# Substitutions in a minibinder against a Plantibacter DUF7882 protein

The target is a DUF7882 domain-containing protein from Plantibacter.

Target sequence: MGFLRLGALRSQVDDQTLAQLEHVILTRMLDDQSFRLQLHRGRFHSSEPVTVSPEQPIVFAFDAEFEPPIDERMAAEMLEEIEITGGLHVVVA

Starting binder: MSLEELARRYLRVRIISPGAAESERSILRFVAQLLERRDEGGGLSAEEFARAVLSYIEEKFPGELEFDEAERRRLLAIFRDTYDYMVRARQ

Computed backbone of the complex, before any changes:
């Protein structure tokens, strides 16, 4: 299990999902564009939404020995969601 | 490979913030220095490595990265694993 710290969001996240998030976040930050992020754990547990922006630190800490592969189709769907809605909802284990 | 390159490959922490690139390079150099002292016979356990790295990160981002006890435990576990990966990679 890896770890994500983003503002008030502090969550243990599986390394694969964390790699997908890092990829998407870095892509958006190259365009200097903020968005809203909300994590969901099961049906009834959701984090408070947070703004992803370059102004505050975002920490990704991976537990895996080797870099997880990126699912490019999933990454494209995540980026499209941000483009259309201004936000991103991610289900975590 | 150099100790700094080894640290870059296995220290799997990414920090996105203004000025983070310089702080990340400083963290990697600190890790390389810890491993160098280990190689010179100074001794270094996985736990000692993990605590030193976490403390250094907090120093480089004062007021920005205030980790609670649960976060500290998770990061320490990750950094202990990182140490083991690096030591094995050098065998």

All structures and outcomes here are computed, not measured by experiment.

## I15L/L65M

Q: Is it true that I15L/L65M would leave binding unaffected?

A: No, predicted binding drops. Binder Leu15 settles against target Val59, but Met65 loses Leu65's contact with target Pro57, perhaps because flexible methionine fills that patch less well. The starting design remains the parent, the best so far, on which each mutant is built.

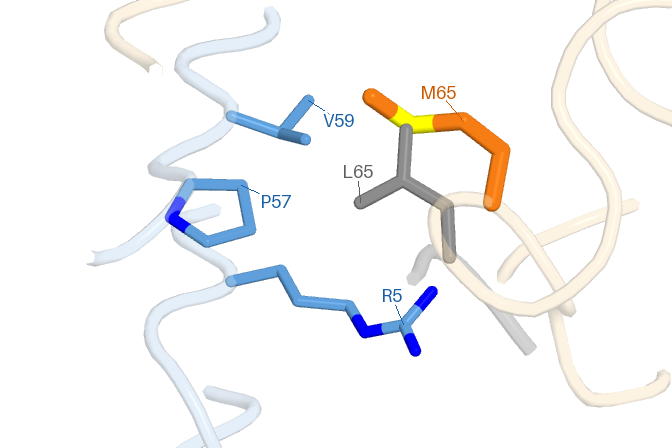
L65M near target Arg5, Pro57 and Val59, with the old side chain gray, the new orange and target residues blue. Only one of the repeated predictions is pictured each time, with dashes for its possible hydrogen bonds; a bond that most other predictions lack is treated as absent in the text.

## E71P/L75I

Q: What does E71P/L75I do to affinity?

A: It sharply lowers predicted affinity, and no reliable complex emerges. The parent's Glu71 forms salt bridges with target Arg5 and Arg10, and its Leu75 touches target Phe3. Proline removes the charge and may distort the helix, although L75I could contribute.

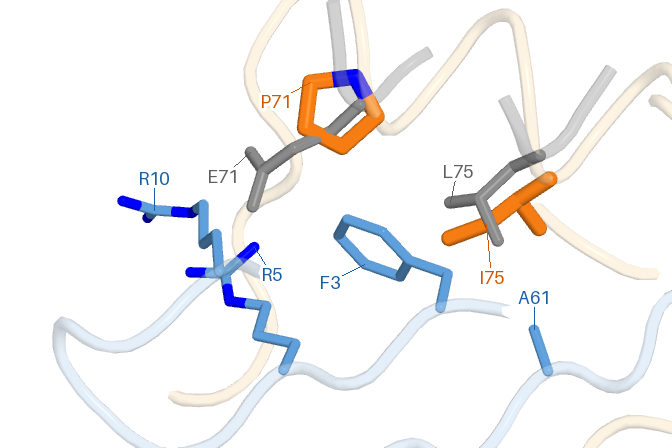
E71P/L75I with target Phe3, Arg5, Arg10 and Ala61.

## I15L/E64S/E71Y

Q: Where does I15L/E64S/E71Y stand relative to the parent?

A: Far behind in predicted binding, with no dependable placement. Tyrosine cannot reproduce binder Glu71's salt bridges to the target arginines. That is a plausible cause, though the other substitutions alter the binder near target Pro57.

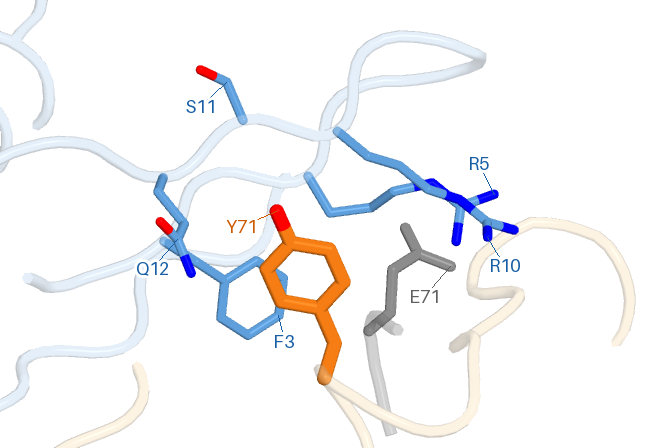
E71Y with target Phe3, Arg5, Arg10, Ser11 and Gln12.

## L65Q/F67D

Q: Would the binder bind better or worse after L65Q/F67D?

A: Much worse, by prediction, and its position becomes uncertain. The parent's Leu65 covers target Pro57 and Val59, while its Phe67 rests against target Arg5. Making both loop residues polar probably dismantles this hydrophobic packing.

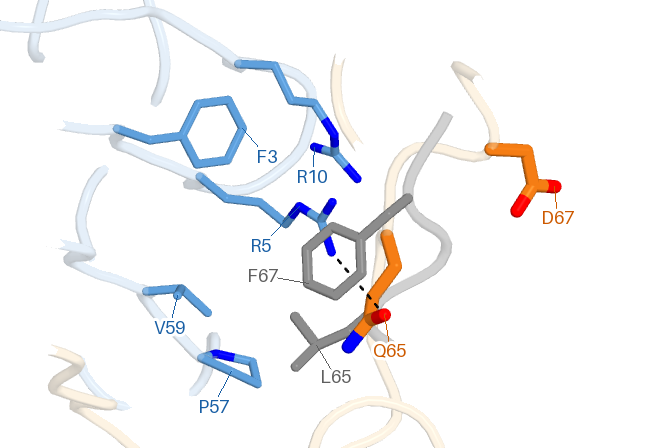
L65Q/F67D with target Phe3, Arg5, Arg10, Pro57 and Val59.

## S17L/E64Q

Q: Is S17L/E64Q a gain, a loss or neutral for binding?

A: A predicted gain, making this mutant the parent. Binder Leu17 meets target Pro57 as serine does, but offers the ring more nonpolar surface, which may explain the improvement. Binder Gln64 only grazes that proline, and new contacts appear elsewhere with target Phe3, Asp63 and Ala64.

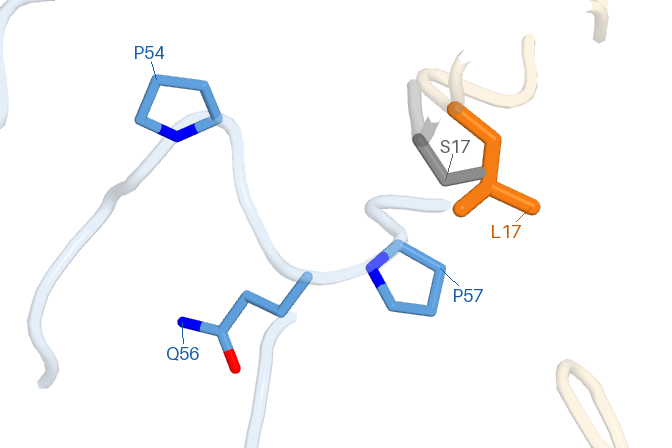
S17L with target Pro54, Gln56 and Pro57.

## E66D/R88V

Q: Would E66D/R88V leave binding unchanged?

A: No, modelled binding falls. Valine gives up binder Arg88's salt bridge to target Glu65, and the backbone hydrogen bond from binder position 66 shifts from target Arg5 to Arg10. Either change could be responsible.

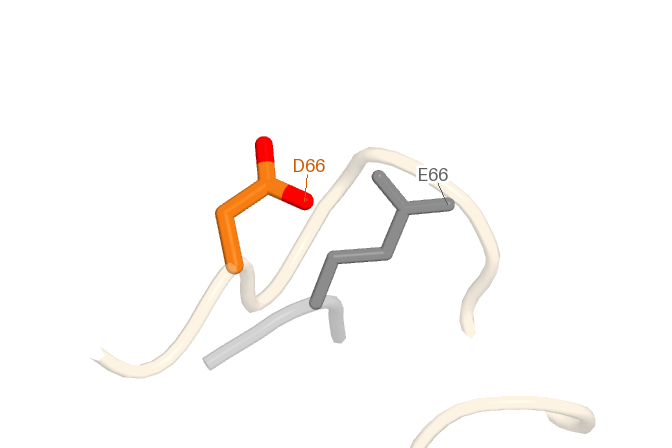
E66D, with no target residue near enough to draw.

## L17I/Y85F

Q: How does L17I/Y85F affect affinity?

A: It lowers computed affinity. Binder Ile17 still touches target Pro57. Binder Phe85 stays against target Glu65 but lacks the hydroxyl that bonds to the target's Asp63 backbone, making Y85F the likelier cause.

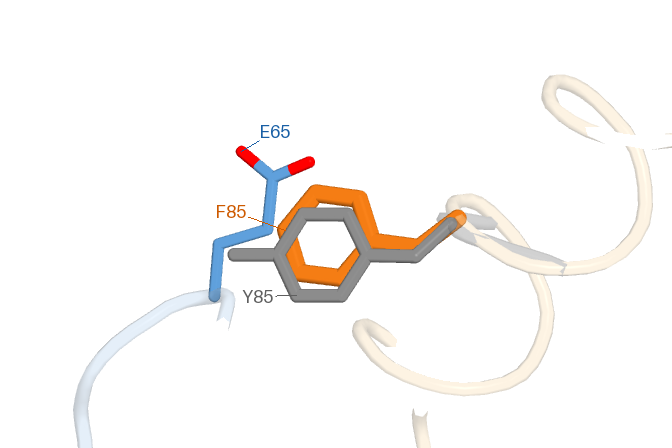
Y85F beside target Glu65, with the old binder overlaid on the new pose.

## I16L/E71M/I78K

Q: How does I16L/E71M/I78K compare with the parent?

A: It trails far behind in predicted binding, without a credible docked structure. Methionine again removes binder Glu71's salt bridges. Lysine puts a charge where binder Ile78 meets target Gly2, Ala61 and Asp63, and leucine reshapes the side chain facing target Leu26, Ile58 and Phe60. Their effects cannot be separated.

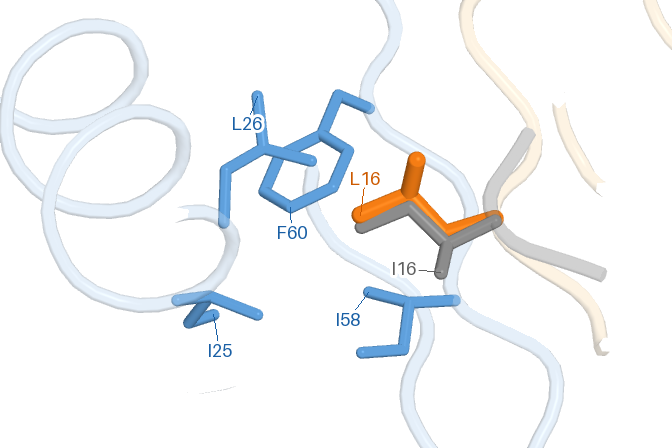
I16L with target Ile25, Leu26, Ile58 and Phe60.

## G41T/R74I/Y85A

Q: Is binding better or worse after G41T/R74I/Y85A?

A: Worse, as modelled. Binder position 41 makes no lasting target contact, and Ile74 keeps arginine's contacts with target Phe3 and Gln12. Suspicion therefore falls on binder Ala85, which loses the hydrogen bond to target Asp63 and the packing against target Ala64.

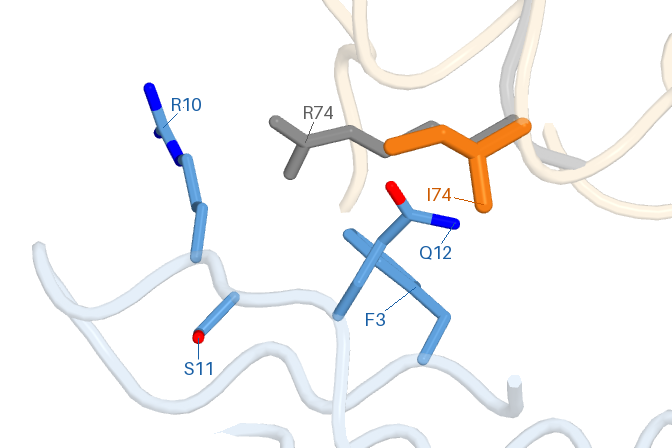
R74I with target Phe3, Arg10, Ser11 and Gln12.

## I16G/R74Q/L75K

Q: Does I16G/R74Q/L75K count as gain, loss or neutral?

A: A large predicted loss, leaving the binding arrangement unresolved. Glycine removes binder Ile16's hydrophobic side chain and may loosen its strand pairing with target Ile58. L75K puts a charge beside target Phe3, where R74Q also alters a contact, so several causes are possible.

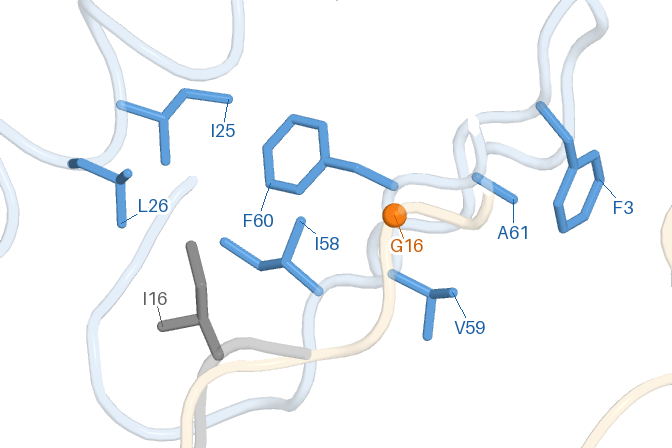
I16G with target Phe3, Ile25, Leu26, Ile58, Val59, Phe60 and Ala61, the mutant overlaid on the parent's pose.

## R12K/L17K/D68E

Q: Is it true that R12K/L17K/D68E would make no difference to binding?

A: No, binding is expected to weaken. Binder Lys12 keeps the backbone pairing with target Phe62 but loses arginine's hydrogen bonds to the backbone of target Ala64 and Phe66. Binder Lys17 brings a charge to target Pro57. These changes apparently outweigh binder Glu68's new salt bridge with target Arg10.

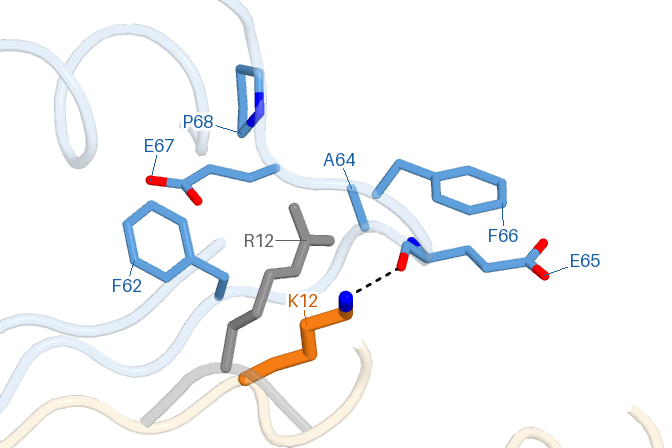
R12K with target Phe62, Ala64, Glu65, Phe66, Glu67 and Pro68.

## R14E/I15V/L65I

Q: What does R14E/I15V/L65I do to affinity?

A: It greatly lowers predicted affinity. Binder Glu14 retains backbone pairing with target Phe60 but turns a salt bridge with target Glu22 into likely repulsion. Binder Val15 gains packing against target Val59, while binder Ile65 loses it.

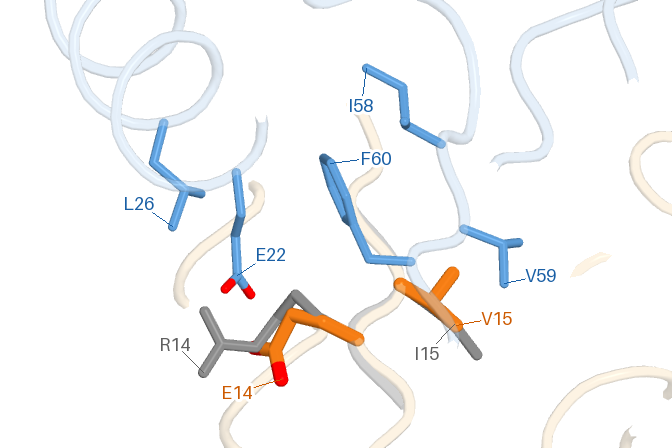
R14E/I15V with target Glu22, Leu26, Ile58, Val59 and Phe60.

## R14K/P62G/D84N

Q: Where does R14K/P62G/D84N stand against the parent?

A: Ahead in predicted binding, so it becomes the parent. Binder Lys14 preserves the salt bridge to target Glu22 and the pairing with target Phe60. Binder positions 62 and 84 have no persistent target contact before or after, and the contacts leave the gain unexplained.

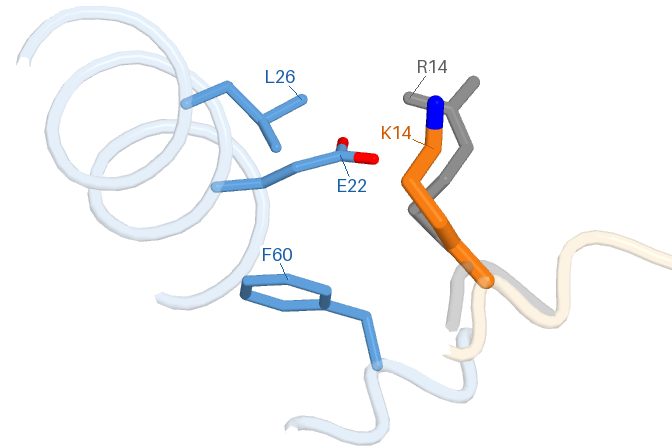
R14K with target Glu22, Leu26 and Phe60.

## E36R/Y85A

Q: Would the binder bind better or worse after E36R/Y85A?

A: Worse, according to the prediction. Binder position 36 has no stable target partner, whereas Ala85 again forfeits tyrosine's contacts with target Asp63 and Ala64. The repetition strengthens the case for tyrosine without isolating it.

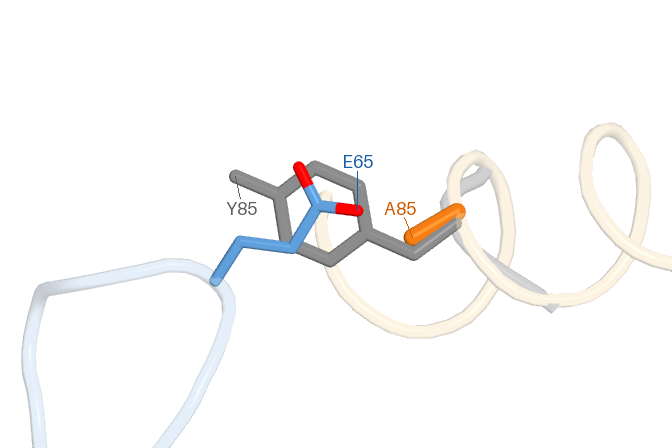
Y85A beside target Glu65, with the old binder overlaid on the new pose.

## K14S/F67S

Q: Which label fits K14S/F67S: gain, loss or neutral?

A: Loss, predicted to be large, with no trustworthy complex. Small, neutral serines probably replace neither binder Lys14's salt bridge to target Glu22 nor binder Phe67's packing, which in this parent involves target Val59.

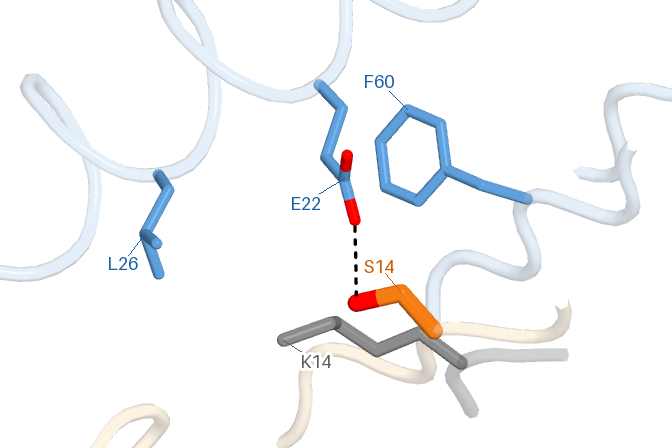
K14S with target Glu22, Leu26 and Phe60.

## R74S/D81T

Q: Would binding be unaffected by R74S/D81T?

A: No, predicted binding rises, and both substitutions are kept. Binder Thr81 touches target Asp63 without aspartate's negative charge, plausibly relieving repulsion. Binder Ser74 lets go of target Gln12 but stays against target Phe3, now joined by binder Ile78. The gain comes despite losing the binder's Lys14 salt bridge and Tyr85 hydrogen bond, so neither appears indispensable.

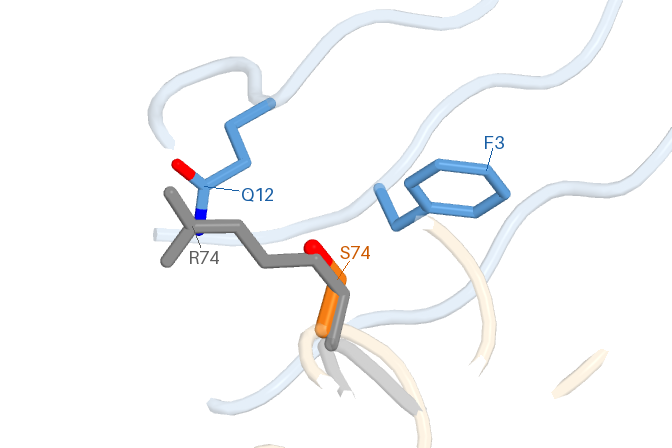
R74S with target Phe3 and Gln12.

## R14K/S17L/P62G/E64Q/R74S/D81T/D84N

The best design overall carries these substitutions. It has a confidently modelled interface and is predicted to bind far better than the starting binder.

Final binder: MSLEELARRYLRVKIILPGAAESERSILRFVAQLLERRDEGGGLSAEEFARAVLSYIEEKFGGQLEFDEAERRSLLAIFRTTYNYMVRARQ

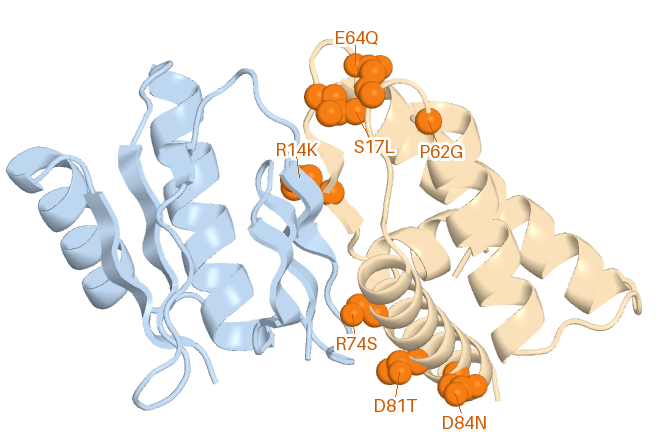
The whole final complex, with the target pale blue, the binder pale orange and side chains that differ from the start as orange spheres.

## What this target wants from a binder

The predictions favor a binder segment, positions 12 to 16, whose backbone pairs with target Ile58, Phe60 and Phe62. Side-chain preferences are inferences, since every mutant combines substitutions. Along this segment, they point to arginine at 12 for hydrogen bonds to the target's loop, a long positive side chain at 14 and isoleucine at 16. Hydrophobic binder residues Leu17, Leu65 and Phe67 cover the patch at target Pro57 and Val59.

On the binder's helix, the predictions favor Glu71 opposite target Arg5 and Arg10, and nonpolar residues at 75 and 78 around target Phe3. Binder position 74 can be small, 81 seems better uncharged, and Tyr85 and Arg88 suit the region around target Glu65.

They disfavor acidic side chains facing target Glu22 or Asp63, polar replacements in the hydrophobic patches, and losing binder Glu71 or Tyr85.